# Reading mutations in a minibinder against a DUF5672 protein

The target is a DUF5672 domain-containing protein from Bacteroidota, and the surface that the binder covers consists mostly of β-strands, with some adjoining loops. It mixes aromatic and aliphatic side chains with polar and charged ones.

Target sequence: MFFIFGINRKPIGKESRKIYRNGSEVNAIITIYRTYFELFFIPLIPLGKKYSIFIPHSDEYFEQNYFSKMPEDLLEICRDVGRKY

Starting minibinder, 92 residues: DALMIFFKLVLEAQTYVLKNFGVDDKKGLGAMFKDKDGNTILSVIVMDKDNIVHMAVRATLDKDDNIISKTPSFGLGVKLDTPKDYIDFLLN

Structure prediction before any mutation:
């Protein structure tokens, strides 16, 4: 007997936005995901919208997940961008 | 319990794949089954949106759900096209 589990992360949008970091205006690329827990390949539990943000100027990447937190100021920007999704 | 350990392994593997291979559109799949000695096996893979496997982890749990072994494999590059392919890879 076996069980199959899955966590599927589907990108639903990608936005470019200017943000302020260290007194400078820099470009940031925000990706919006919908995330699901699957059992036997069937998405049963929506885990909600999640975000990632990439800042090419400083080569910084942050991802929202259960074990790793995005800085709160960056997360607020991601949430603002994600409202239309 | 074993489902919580699965969740942790998947997220750790997804973070590793992003950090080391730059893949940002990922899914994690896992299977839980018993080996011939009665130990619980968790077999986990991380794939990109094109179903190419970037990482696999196999963990063996004792009866109390403690990890007694954990074996990662990286850079596999295998494309899995069907549910049968996923199941075969995870169980074998």
């Amino acid at each position: 007997m076996f069980f199959i589990f899955g966590i599927n992360r589907k990108p639903i949008g990608k936005e470019s936005r200017k943000i302020y970091r260290n007194g400078s205006e820099v470009n940031a690329i925000i990706t919006i995901y919908r995330t699901y827990f699957e059992l036997f390949f069937i998405p049963l539990i929506p885990l909600g919208k999640k975000y990632s943000i990439f800042i090419p100027h400083s080569d910084e990447y942050f991802e929202q997940n259960y074990f790793s937190k995005m800085p709160e100021d960056l997360l607020e920007i991601c949430r603002d961008v994600g409202r239309k999704y | 319990d074993a489902l919580m350990i699965f969740f942790k392994l998947v997220l750790e593997a997804q973070t590793y794949v992003l950090k080391n291979f730059g893949v940002d559109d990922k899914k994690g799949l896992g299977a839980m089954f018993k080996d011939k000695d009665g130990n619980t096996i968790l077999s986990v893979i991380v794939m990109d949106k094109d179903n190419i496997v970037h990482m696999a982890v196999r963990a063996t749990l004792d009866k109390d759900d403690n990890i007694i072994s954990k074996t990662p494999s990286f850079g596999l590059g295998v494309k899995l096209d069907t549910p049968k392919d996923y199941i075969d890879f995870l169980l074998n």

All structures and outcomes here are computed, so each verdict reflects a predicted interface rather than a measured affinity. Each design is made from, and compared with, the best one so far, called the incumbent. Mutations are always in the binder.

## 1. L3F and F6L

Binder L3 and F6 lie in helix 1. Their contacts are unknown, because the starting design cannot be placed reliably on the target. Relative to that start, L3F with F6L makes a better predicted binder, which becomes the incumbent.

The new phenylalanine nestles against target F3, F5 and F37, and the new leucine meets target F5. The pair probably fits this aromatic patch better, though neither mutation can be credited alone.

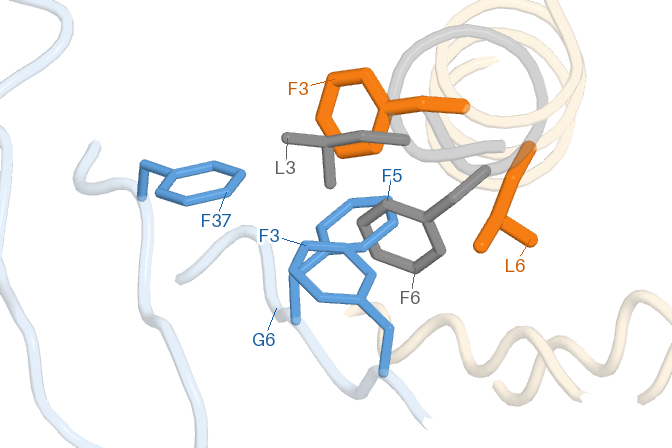
L3F and F6L with target F3, F5, G6 and F37, showing old side chains in gray, new ones in orange and target residues in blue. Dashes in these pictures mark polar contacts in a single prediction; a bond that most other predictions lack is treated as absent in the text.

## 2. G30E

Binder G30, in strand 1, forms a backbone-to-backbone hydrogen bond with target F5. The predicted effect of G30E on binding is strongly unfavorable, and the incumbent stays.

No dependable complex emerges to inspect. Glycine has no side chain, so a plausible reading is that a large one obstructs the close approach of the paired strands.

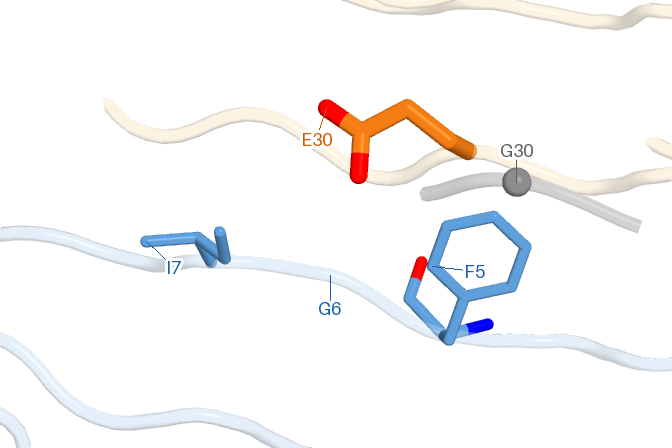
G30E with target F5, G6 and I7.

## 3. K8W

Binder K8, in helix 1, rests against target F67. With K8W, predicted binding gets much worse, so lysine is kept.

Tryptophan might seem a natural partner for phenylalanine, but the mutant has no reliable placement. Its rigid rings may not fit where a flexible chain does.

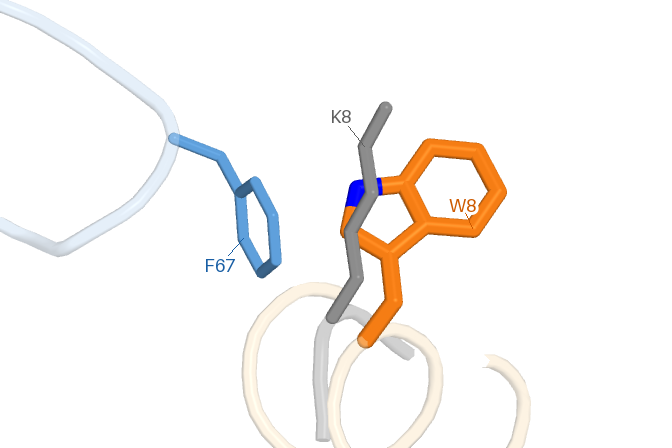
K8W with target F67.

## 4. L11E

Binder L11, in helix 1, makes hydrophobic contact with target I7 and F67. In summary, L11E is a predicted improvement, and it is carried forward.

The glutamate forms a salt bridge with target R9 and lies against target N65 and F67. Nearby, binder Q14 trades contact with target I7 for a hydrogen bond to target R9, while binder L18 and the backbone of binder T15 engage target E63. This partly polar site appears to suit a side chain that offers both carbon atoms for packing and oxygens for bonding.

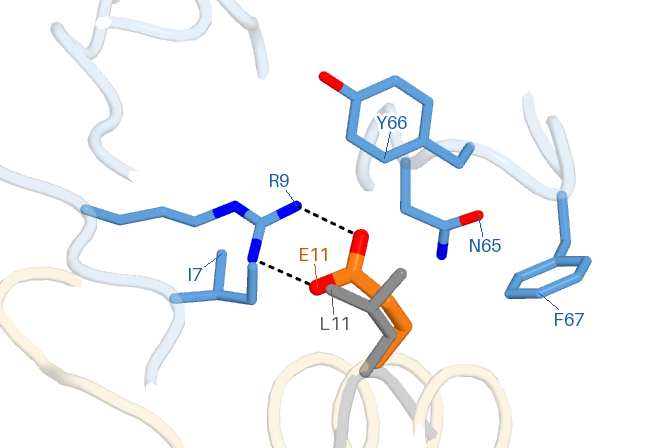
L11E with target I7, R9, N65, Y66 and F67.

## 5. G28S

Binder G28, in strand 1, pairs its backbone with that of target I7. The G28S mutant is expected to bind far less avidly than the incumbent and is set aside.

The backbone bond survives, and binder D24 gains contact with target P11. However, the links that binder Q14, T15 and L18 gained in design 4 disappear. In this background, even a small side chain may disturb how the helix sits.

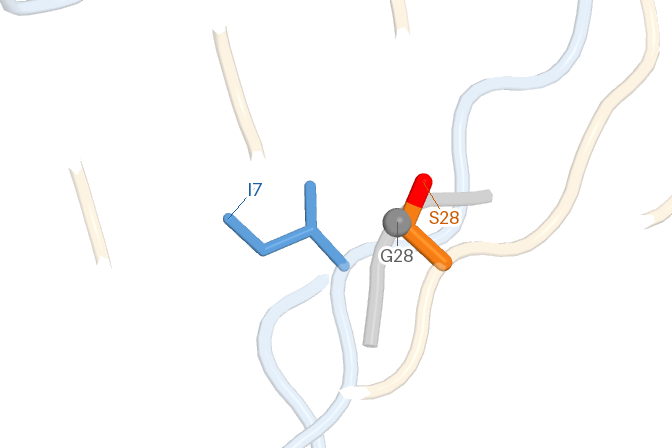
G28S with target I7.

## 6. D25I

Binder D25, in a loop, forms a salt bridge with target K10 and touches target P11. Relative to the incumbent, D25I makes a poorer predicted binder, so aspartate remains.

Isoleucine only grazes target R9. Binder E11 and Q14 lose their bonds to that arginine, although helix 1 picks up contacts with target I7 and Y66. Removing the charge partner of target K10 is a likely cost.

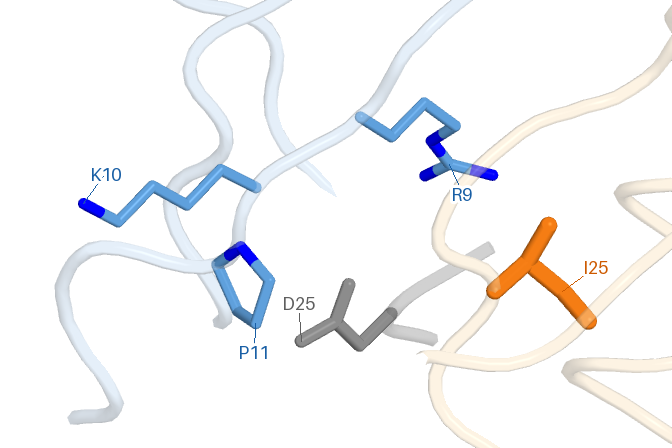
D25I with target R9, K10 and P11.

## 7. G28L

Leucine now replaces binder G28, the strand partner of target I7. The computed effect on binding is strongly unfavorable, and glycine stays.

The binder no longer adopts a trustworthy position. Together with G28S, this suggests that space here is tight.

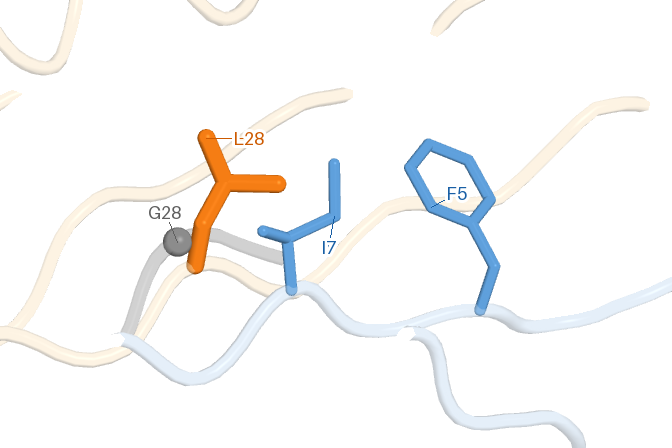
G28L with target F5 and I7.

## 8. T15K

Binder T15, in helix 1, hydrogen-bonds to target E63 through both backbone and side chain. When it comes to T15K, modelled binding gets much worse, and the incumbent holds.

Lysine lies along target Y61 and E63 without forming a salt bridge. The threonine's bonds vanish, as do the contacts of binder L18 and K26 with target E63. An opposite charge apparently cannot replace a short, well-placed hydroxyl.

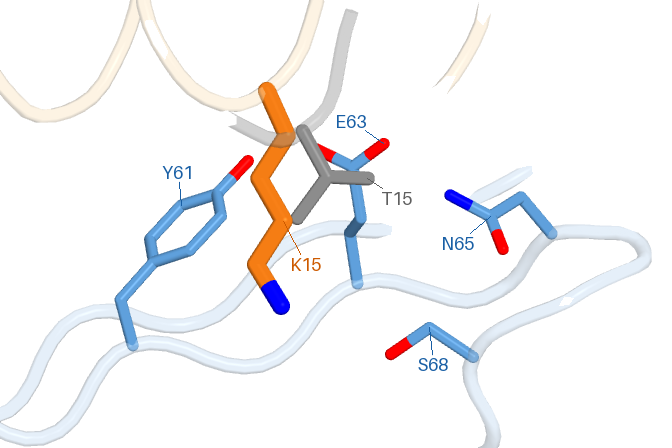
T15K with target Y61, E63, N65 and S68.

## 9. M4K and K26H

Binder M4, in helix 1, touches target F67. Binder K26, in strand 1, pairs backbones with target R9, bringing like charges together, and forms a salt bridge with target E63. Taken together, M4K and K26H are a predicted setback, and neither is kept.

The new lysine still reaches target F67. Histidine keeps the strand pairing and leans on target R9, but the bridge to target E63 is gone. Binder E11 shifts from target R9 to the backbone of target Y66 and F67. These contacts do not reveal which mutation is responsible.

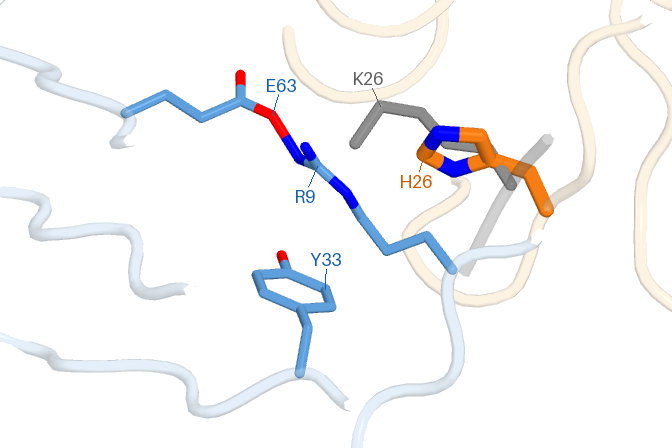
K26H with target R9, Y33 and E63.

## 10. T15N

Asparagine now replaces binder T15, the helix residue bonded to target E63. The T15N mutant is predicted to bind less avidly than the incumbent, so threonine is retained.

Asparagine hydrogen-bonds to target N65 and S68 instead, and binder E11 and Q14 lose their bonds to target R9. Both replacements at position 15 give up hydrogen bonding to target E63, which suggests that this particular partner matters.

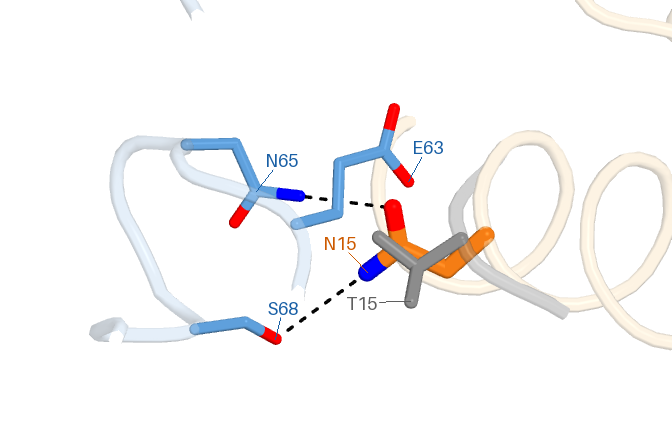
T15N with target E63, N65 and S68.

## 11. L18A and K26Q

Binder L18, in helix 1, contacts target Y61 and E63, while binder K26 bridges to target E63 and sits near the positive target R9. Relative to the incumbent, L18A with K26Q makes a better predicted binder, and both are carried forward.

Alanine makes only glancing contact. Glutamine preserves the backbone bond with target R9 and rests against it without charge repulsion. Relief of that repulsion may help, as may the room left by the leucine, but the two are not separated. Binder E11 shifts just as in design 9, so that shift alone cannot explain the gain.

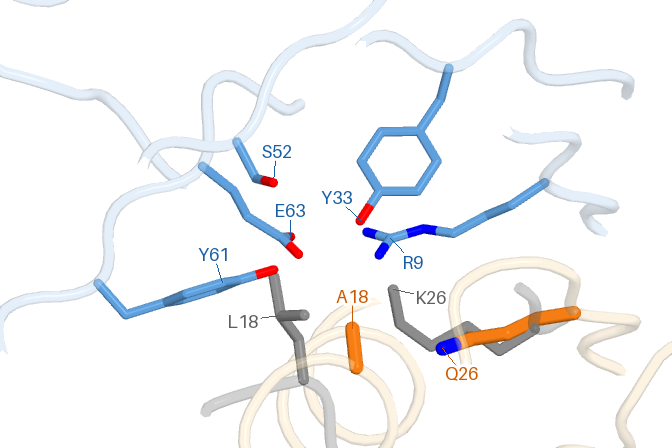
K26Q and L18A with target R9, Y33, S52, Y61 and E63.

## 12. F7L and G28S

Binder F7, in helix 1, touches target I7 and F67, and binder G28 pairs with target I7. The predicted effect of F7L with G28S is about nil, and the incumbent is unchanged.

Leucine contacts target F5 and F67. Serine keeps the strand pairing and adds a backbone hydrogen bond to target N8. G28S alone is very costly in design 5, so context matters: the smaller leucine may make room, or the mutations adopted in design 11 may accommodate it.

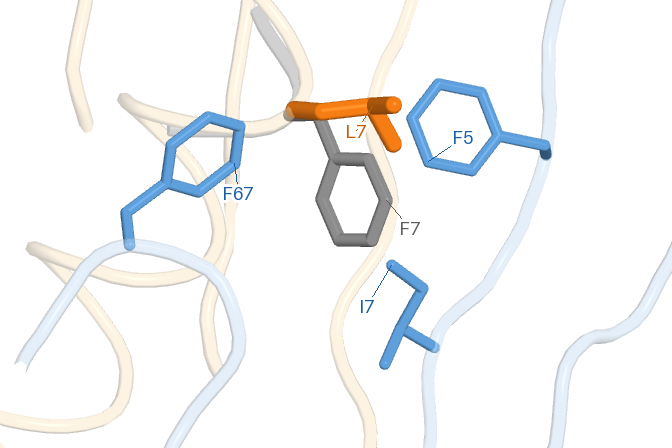
F7L with target F5, I7 and F67.

## 13. L91S

Binder L91, near the end of helix 2, lies against target F2. With L91S, predicted binding stays about where it was, and leucine is kept.

Serine scarcely reaches target F2. The leucine's contact seems dispensable, perhaps because other binder residues also cover that ring.

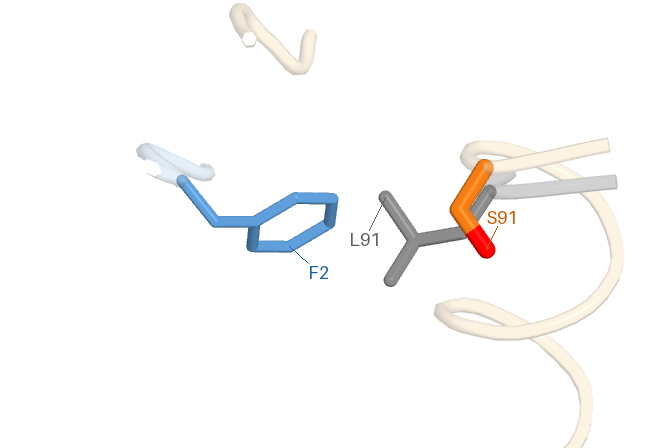
L91S with target F2.

## 14. D24P

Binder D24, in the loop, touches target P11, hydrogen-bonds to target Y33 and forms a salt bridge with target K14. In short, D24P is computed to be roughly neutral, and it is not adopted.

Proline retains only the contact with target P11. The lost polar bonds may be worth little in competition with water, or a stiffer loop may compensate.

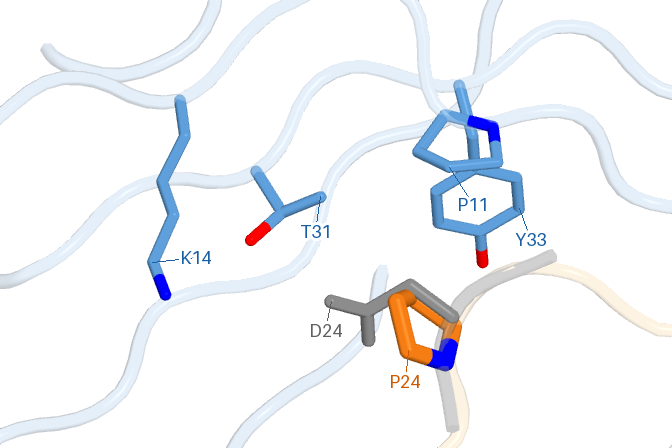
D24P with target P11, K14, T31 and Y33.

## 15. G30W and A31E

In strand 1, binder G30 pairs with target F5 and binder A31 touches target I4. The double mutant is expected to bind far less avidly than the incumbent and is dropped.

Tryptophan keeps the backbone bond and presses on target F5, but binder F3 and L6 lose that ring, and binder F3 also loses target F3. Glutamate contacts target F2 instead of I4. The tryptophan plausibly displaces helix 1, although a charge among hydrophobic residues could also hurt.

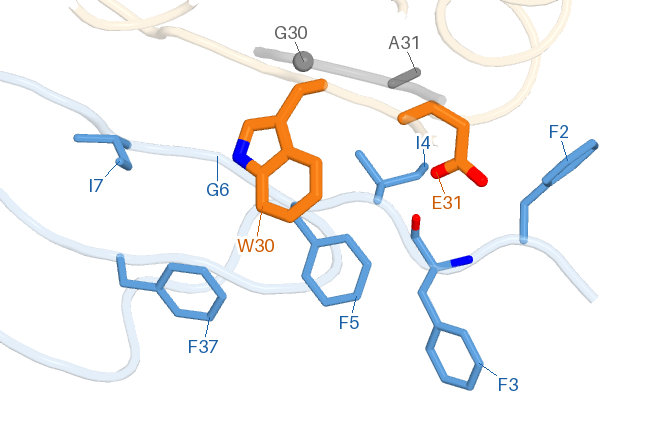
G30W and A31E with target F2 through I7 and F37.

## 16. Y86K

Binder Y86, in helix 2, sits against target F41. Relative to the incumbent, Y86K makes a better predicted binder and takes its place.

Lysine touches the same ring, presumably through its hydrocarbon stem. The contacts do not explain the gain.

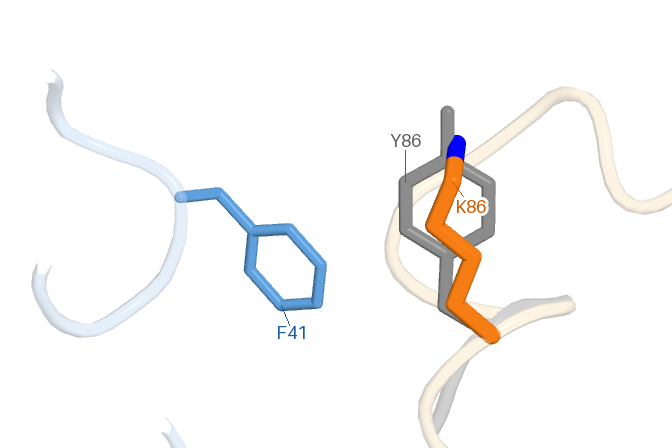
Y86K with target F41.

## 17. K8E and P83R

Binder K8, in helix 1, meets target F67, and binder P83, in helix 2, meets target F41. The modelled effect of K8E with P83R on binding is essentially nil, so neither is carried forward.

Both new side chains keep the same partners. Unless opposing effects cancel, position 8 seems less sensitive to charge than to the bulk of tryptophan.

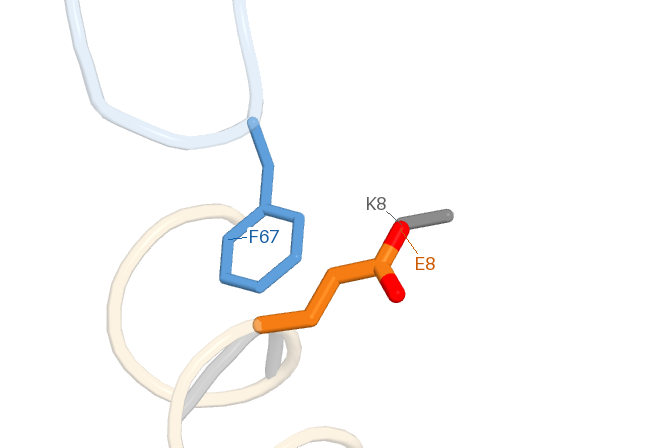
K8E with target F67.

## 18. K27R

Binder K27, in strand 1, lies alongside target N8. As for K27R, predicted binding stays about the same, and the incumbent stands.

Arginine keeps that contact, as is reasonable for another long, positive side chain.

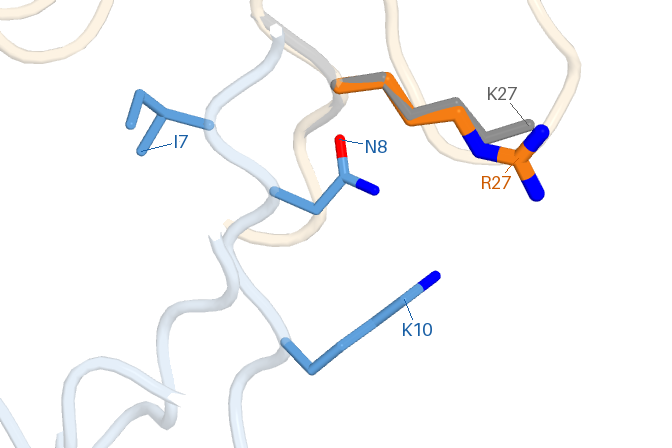
K27R with target I7, N8 and K10.

## What this target wants from a binder

The best of the series is design 16, which carries L3F, F6L, L11E, L18A, K26Q and Y86K. It ranks far above the start and has a confidently predicted interface.

Final sequence: DAFMILFKLVEEAQTYVAKNFGVDDQKGLGAMFKDKDGNTILSVIVMDKDNIVHMAVRATLDKDDNIISKTPSFGLGVKLDTPKDKIDFLLN

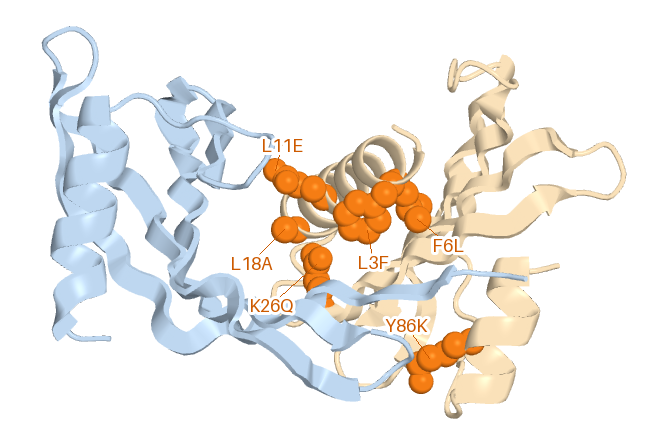
The whole final complex, with the target in pale blue, the binder in pale orange and side chains that differ from the start as orange spheres.

The predictions favor a binder strand whose positions 26, 28, 30 and 32 pair with the backbone of target R9, I7, F5 and F3. Glycine is the safest choice at binder positions 28 and 30. Large residues there are best avoided, and serine at 28 is tolerated in only one of the backgrounds tried.

On helix 1, they favor hydrophobic residues at positions 3, 6 and 7 around target F5, glutamate at 11 to bond with the backbone of target Y66 to S68, and threonine at 15 for target E63. Alanine at binder position 18 is favored in combination with neutral glutamine at 26. In the binder loop, aspartate at 25 complements target K10, while helix 2 covers target F2, I4 and F41, with lysine preferred to tyrosine at binder position 86.

Binder positions 24, 27 and 91 tolerate the replacements tried. The predictions disfavor tryptophan at binder position 8, lysine or asparagine at 15, and isoleucine at 25.